Biochemist: One helical serine stands out at this site, gripped by several residues of the starting nanobody. The target is a phytochrome sensor protein from Endozoicomonas.

Target sequence: MTDSATPESSAAIPTLSSDESDKKPLDELTSAEVAEYLQQNPDFFMGQDDLLMSLSLPHQRGSAISLYERQLMLLRERNDELKQRLNRLISVAHDNDRLFDSSRRLVLALIESRDLEQVTETLRDGLENDFGVEFHALILFNKEPVESPVRTENPDIANSVLGELLVNLNGGQKVVCGRLAEKELEFLFPNDHPNIGSVALSPLNFPDSVGVVALGSRDENHFRASMGNLFLGYLSDVLCRVLSRFI

Starting nanobody: QVQLVESGGGLVQPGGSLRLSCAASEFDFDDYYMNWVRQPPGKGLEWVSGYIDPGGGTTYADSVEGRFTIIRDNDKKMVYLQMTSLKTEDTAVYYCARDNAIEAMFGLGELEVEGQGTQVTVSS

Structure prediction before any mutation:
């Protein structure tokens, strides 16, 4: 079983493929033509024991590798590459299922909430435990000071601080992601603003503006405009409908 | 495994132009948003620009808006950053970086710097 020869050329011609095309028909074969023929005839070496015994690779001082051994090495390398690609695809598919399941679970739990306190607890648990959010704020707007389990702010103050952000959001942009000015961070995260590098912000509208929801990260590059964060926009649509039952 | 290779940096005077290139391989390029980030001397990474959909959705940091243009070529698996009106504060090592598109939709995923970057120096 000496069929594992290392081929001298992957696209080679046994008749030395380069410029032999000007000779007799056999001498005219190119490396590419031989490679194509061998690909189309994978059984070519069956019954070619004499040829296999006469084939050898030029060695650089030390060894010749049979064609069979070379083929095995190439197949192993290809198999390892394909395994790595497959594992990557499985990992991505698995992560996607988990994210969609977590989002469905959070939305259903929010819909089932019976009061504002349960909304805030459900939102916190989902954001922190399933989505790994470092900082979050749910802010409702009310012109009058009220006692509430949810943080409440005067809409005129919110508009004075967040005005440009709110204009962009009301202009059809569902979510703003990026670095915010210190004044904006202090409003959104009064206790945590020194630690926040980036923010994702979404309005709560149904049908009027009722508040905002914000997510924060220590990493100033985490929430970036290229991210999109469509889920926060979707979550905000759900939140404002759920909240409207209690405000 | 994942390969992101940046090139095209150099020394340029203020007001000058450069075009950076990023060659991508060993991953499903179409599944990722592509970004440029930079690291100024002695500072952390700073997000510069991103390309988020096939319709040419582009985003820019305020500091580069109007001066830089991100370009994506899906057939060649290339990302470019066309820089014009360069300023001394644009001096940095520039890296291309990727986001998994689905993770980014959920507000997740970290920008990972995979390559060596390309140095841009803007000085008189």
């Amino acid at each position: 079983m000496t069929d594992s020869a290392t081929p001298e050329s992957s696209a080679a011609i046994p008749t030395l493929s380069s410029d032999e095309s000007d000779k007799k028909p056999l001498d005219e074969l190119t490396s590419a033509e031989v490679a194509e023929y061998l690909q189309q005839n994978p059984d070519f070496f069956m019954g070619q024991d004499d040829l296999l015994m006469s084939l050898s690779l030029p060695h650089q001082r030390g060894s010749a590798i049979s064609l069979y051994e070379r083929q095995l090495m190439l197949l192993r390398e290809r198999n390892d590459e394909l395994k790595q690609r497959l594992n990557r695809l499985i990992s991505v598919a698995h992560d996607n299922d988990r994210l969609f399941d977590s989002s469905r679970r959070l939305v259903l739990a929010l819909i089932e909430s019976r009061d504002l306190e349960q909304v805030t607890e459900t939102l916190r648990d989902g954001l922190e435990n399933d989505f790994g959010v470092e900082f979050h704020a749910l802010i409702l707007f009310n012109k009058e000071p009220v006692e509430s389990p949810v943080r409440t702010e005067n809409p005129d103050i919110a508009n004075s601080v967040l005005g440009e952000l709110l204009v962009n959001l009301n202009g059809g942009q569902k979510v703003v992601c990026g670095r915010l000015a210190e004044k904006e961070l202090e409003f959104l995260f009064p206790n945590d603003h020194p630690n926040i590098g980036s923010v994702a912000l979404s309005p709560l509208n149904f049908p009027d503006s009722v508040g905002v929801v914000a997510l924060g990260s220590r990493d100033e590059n985490h929430f970036r405009a290229s991210m999109g964060n469509l889920f926060l926009g979707y979550l905000s649509d759900v939140l404002c409908r759920v909240l409207s039952r209690f405000i | 495994q994942v390969q992101l290779v940046e090139s095209g940096g150099g020394l340029v005077q203020p007001g000058g132009s450069l075009r950076l290139s990023c060659a991508a391989s060993e991953f499903d390029f179409d599944d990722y948003y592509m970004n440029w980030v930079r690291q100024p001397p002695g500072k952390g990474l700073e997000w510069v620009s991103g390309y988020i959909d096939p319709g040419g959705g582009t985003t820019y940091a305020d500091s580069v808006e109007g001066r830089f243009t991100i370009i994506r070529d899906n057939d060649k698996k290339m990302v470019y950053l066309q820089m014009t009106s360069l300023k001394t504060e644009d001096t940095a090592v520039y890296y291309c970086a990727r986001d998994n598109a689905i993770e980014a939709m959920f507000g997740l995923g970290e920008l990972e710097v995979e390559g060596q970057g390309t140095q841009v120096t803007v000085s008189s």

Structural biologist: Every structure and binding effect here is computed rather than measured. Numbering runs sequentially along each chain, without an antibody scheme. Each round is compared with the baseline, the best design so far.

Biochemist: Should I expect the substitution E103A to boost binding?

Structural biologist: No, expect a steep decline. Binder E103 sits near the target's like-charged D95, so removing its charge looks attractive. Yet with alanine, no reliable bound arrangement emerges. The contacts don't explain why.

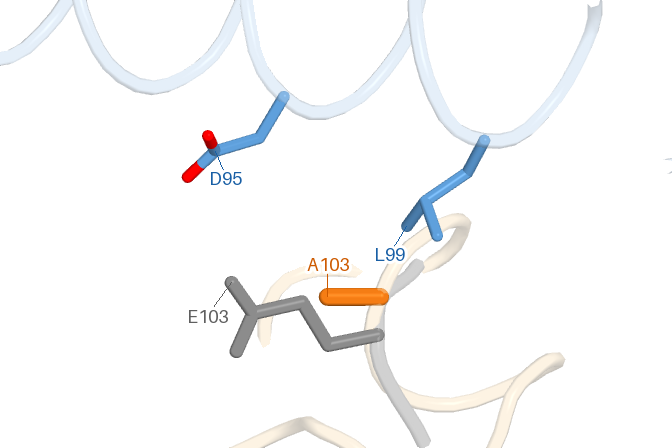
E103A beside target D95 and L99, with the old side chain gray, the new one orange and target residues blue. These views use one predicted model apiece and draw its polar contacts as dashes; the text follows the consensus of the predictions, so the two can differ.

Biochemist: Is binding increased, decreased or unchanged by Y33H?

Structural biologist: Increased, in the prediction. Binder Y33, at the end of the first binding loop, only grazes target S226 and M227. The smaller histidine hydrogen-bonds to the S226 backbone, and binder W47 also settles against that serine, which plausibly explains the gain. Y33H joins the baseline.

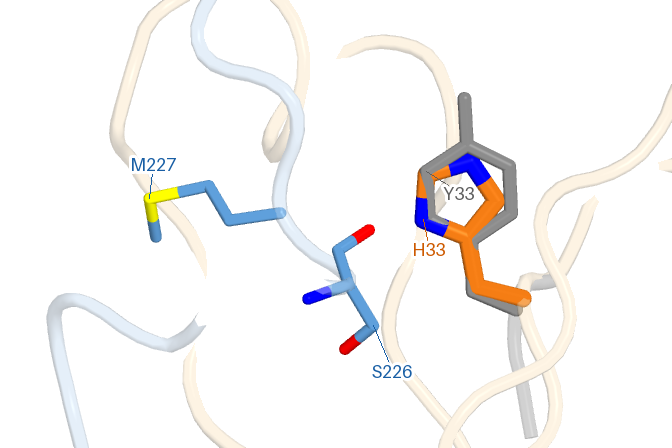
Y33H with target S226 and M227.

Biochemist: What sort of news is E103I for binding?

Structural biologist: Very bad news, as modelled. Binder E103 has no consistent partner in this baseline, but with isoleucine the nanobody cannot be placed confidently. Given the alanine result, this position may need a long, polar side chain.

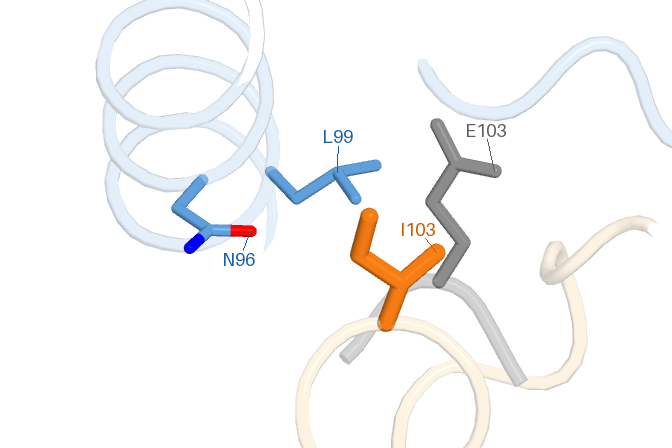
E103I with target N96 and L99.

Biochemist: How would you characterise the impact of I102P+M105F on the bound state?

Structural biologist: It is predicted to be greatly destabilised. In the binder's long third loop, I102 rests on target N96, while M105 lies against target L230 and makes backbone hydrogen bonds with L230 and F231. The variant has no dependable pose. Proline may distort the loop, but this round cannot separate the substitutions.

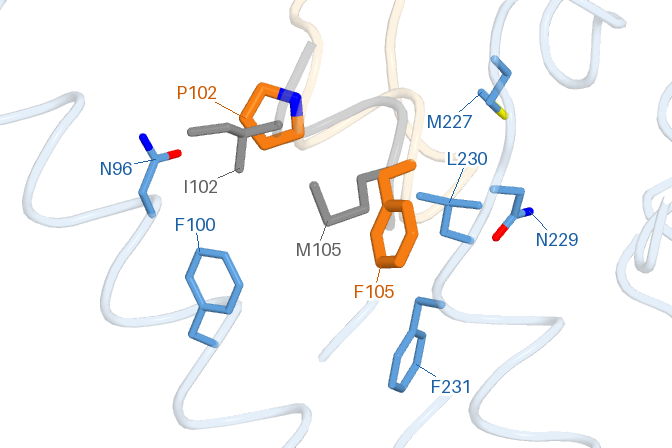
I102P+M105F laid onto the earlier pose, with target N96, F100, L230 and F231.

Biochemist: Does E103R render the binder more or less effective?

Structural biologist: More effective, by prediction. Where glutamate has no steady contact, arginine just brushes target L99. Binder I52 gains packing against target G228, and binder M105 trades its target L230 contacts for F100, while binder W47 leaves target A225. A positive charge may suit the neighbourhood of target D95, though no salt bridge appears. E103R is carried forward.

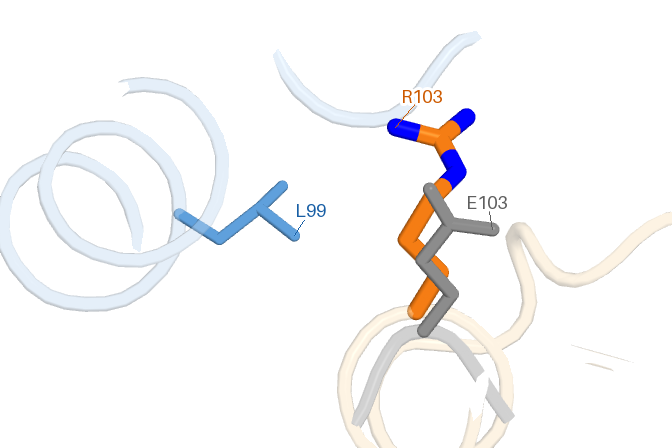
E103R with target L99.

Biochemist: Does H33I+I102V retain, exceed or fall short of the baseline's binding?

Structural biologist: It is predicted to fall far short. Binder I33 touches target S226, but its side chain cannot supply histidine's hydrogen bond. Binder V102 still reaches target N96 and F100. Binder M105 regains target L230, but packing is lost between binder I52 and target G228, and binder D99 and target R224. Either substitution could be responsible.

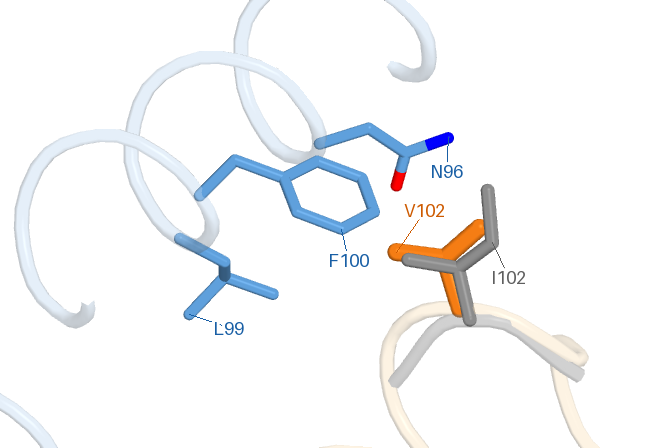
I102V with target N96, L99 and F100.

Biochemist: Should I expect a boost from I102A?

Structural biologist: No, expect a large decline. Binder I102 lies against N96 and F100 on a target helix, and with alanine no convincing complex forms. A methyl group is probably too short to cover that surface.

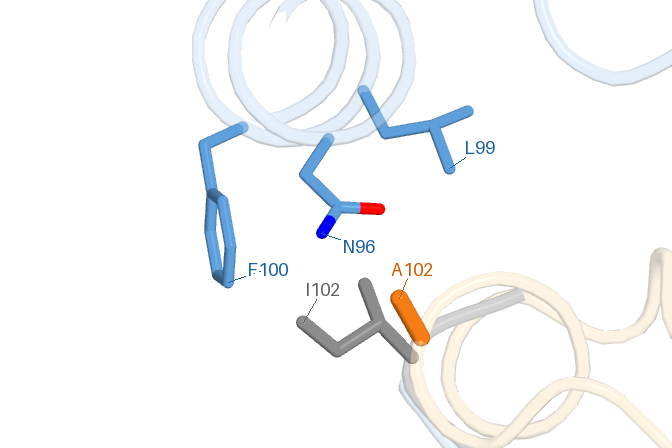
I102A laid onto the earlier pose, with target N96, L99 and F100.

Biochemist: How do you classify the effect of D99Y+M105Y on binding?

Structural biologist: Computed binding is sharply decreased. Binder D99 forms a salt bridge with target R224, and binder M105 meets target F100 and the F231 backbone. With both tyrosines, the placement becomes uncertain. Their bulk or hydroxyl groups may fit poorly, but neither is tested alone.

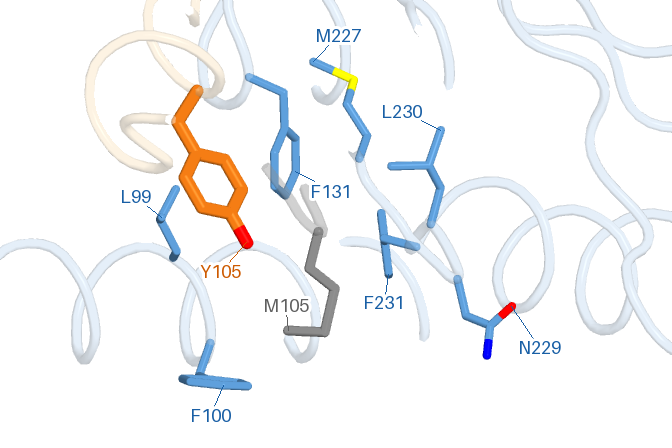
M105Y laid onto the earlier pose, with target F100, N229, L230 and F231.

Biochemist: Is H33L+N100L good or bad news?

Structural biologist: Very bad news for predicted binding. Binder H33 hydrogen-bonds to the target's S226 backbone, while binder N100 skims target V92 and N96. Leucines remove both polar groups, and no trustworthy pose remains to show which matters more.

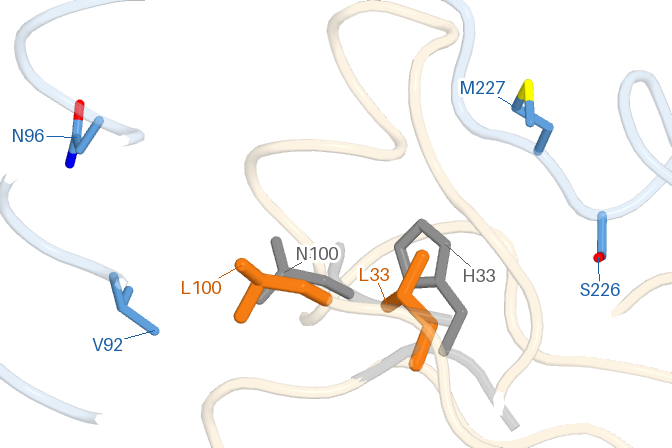
H33L+N100L with target V92, N96, S226 and M227.

Biochemist: What does D99A+M105F do to the bound state?

Structural biologist: The modelled bound state is stabilised. Binder A99 gives up the salt bridge and hardly reaches target R224, which instead gains a hydrogen bond from the backbone of binder G109. Binder F105 leaves methionine's partner, target F100, to spread across target N229, L230 and F231, keeping the backbone bond to F231. The flat ring may suit that stretch, but the credit belongs to the pair, and both enter the baseline.

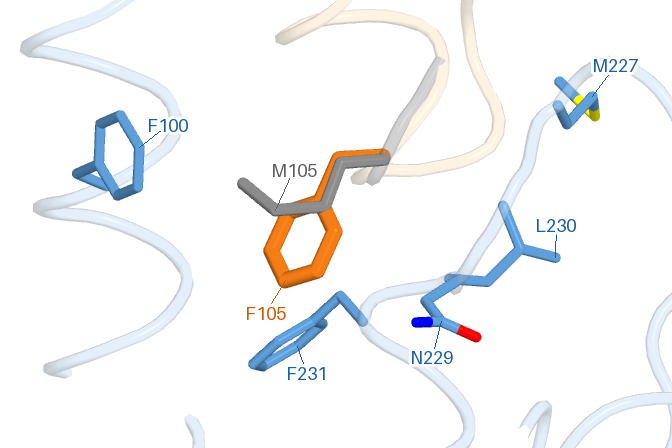
M105F with target F100, N229, L230 and F231.

Biochemist: Does H33I+F105W make the binder more or less effective?

Structural biologist: Far less effective, as computed. Binder H33 now only grazes target S226 and M227, as does isoleucine. Binder W105 keeps target L230 and F231 but exchanges N229 for Y234. Binder L45 and W47 lose their backbone hydrogen bonds to target N221, and binder I52 leaves target G228. The larger ring might shift the whole nanobody, though H33I could also contribute.

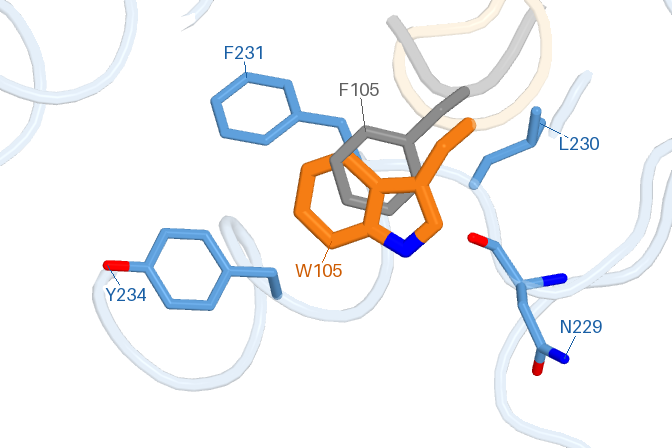
F105W with target N229, L230, F231 and Y234.

Biochemist: Does E26G+I102P match, exceed or fall short of the baseline?

Structural biologist: Its expected binding falls far short, with no settled pose. Glycine removes binder E26's salt bridge to target R85, along with possible repulsion from target E81. Proline replaces the isoleucine resting on target N96 and F100. Both proline variants fare badly, which casts suspicion on it without isolating it.

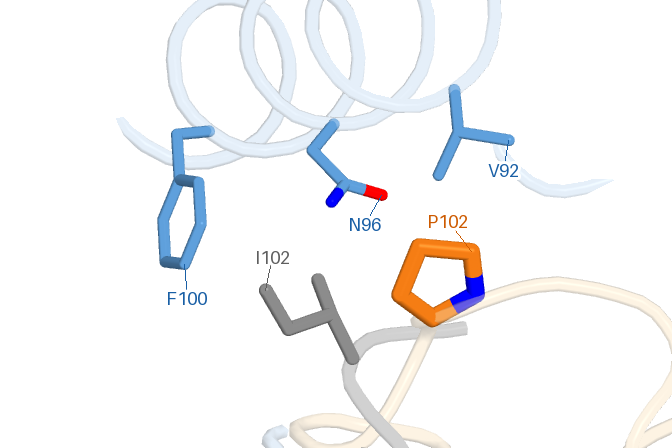
I102P laid onto the earlier pose, with target V92, N96 and F100.

Biochemist: Should I expect R103W to boost binding?

Structural biologist: No, expect a severe decline. Binder R103 makes only glancing contact with target L99, yet tryptophan leaves the complex poorly defined. Alongside alanine and isoleucine, this suggests the position favors a flexible, charged side chain that can stay in water.

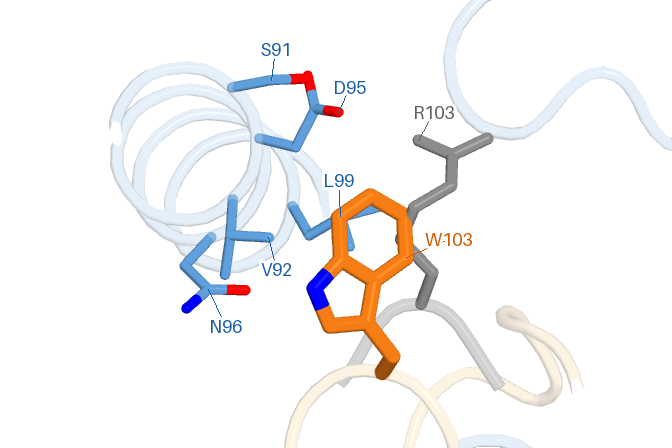
R103W with target V92, D95, N96 and L99.

Biochemist: And H33K: increased, decreased or unchanged?

Structural biologist: Predicted binding is greatly decreased. Binder H33 touches target S226 and M227 only lightly here, so its contacts don't explain why lysine yields no credible pose. A compact, mostly neutral ring may fit better than a long, charged chain.

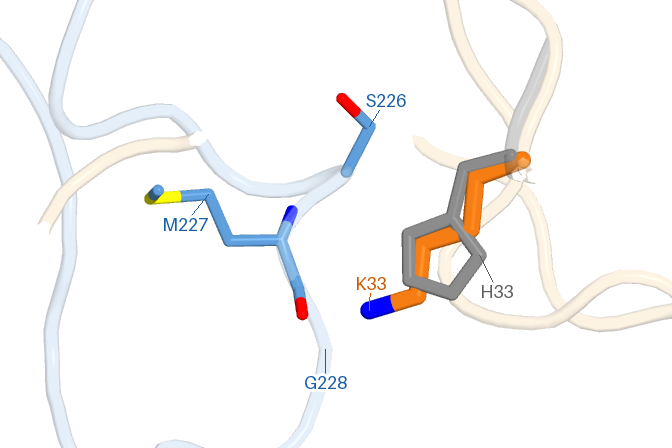
H33K laid onto the earlier pose, with target S226, M227 and G228.

Biochemist: Which design ranks highest overall?

Structural biologist: Y33H+D99A+E103R+M105F, which has a confidently modelled interface and ranks far above the start in predicted binding.

Final sequence: QVQLVESGGGLVQPGGSLRLSCAASEFDFDDYHMNWVRQPPGKGLEWVSGYIDPGGGTTYADSVEGRFTIIRDNDKKMVYLQMTSLKTEDTAVYYCARANAIRAFFGLGELEVEGQGTQVTVSS

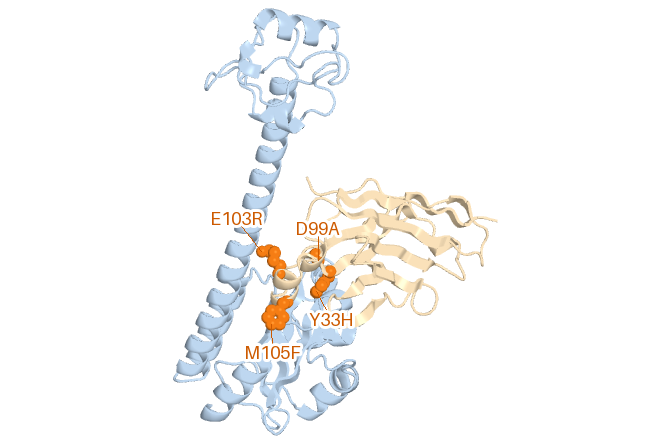
The final complex, with the target pale blue, the binder pale orange and side chains differing from the start as orange spheres.

Biochemist: What does this target want from a binder?

Structural biologist: The predictions favor a hydrophobic third loop. Binder I102 covers target N96 and F100, binder F105 lies along target N229 to F231, and binder F106 and L108 meet the greasy patch around target L99 and F131.

Polar anchors surround that core. Binder N35 and T59 hydrogen-bond to target S226, while the binder's backbone engages target N221 through L45 and W47, target H222 through G107, and target R224 through G109. These anchors, like F106 and L108, are never varied.

Among the binder positions explored, the predictions favor histidine at 33, isoleucine at 102, arginine at 103, and alanine at 99 paired with phenylalanine at 105. They disfavor lysine at 33, alanine at 102 and nonpolar residues at 103. Aliphatic residues at 33, proline at 102, and tyrosine or tryptophan at 105 also look risky, though that evidence comes only from paired substitutions.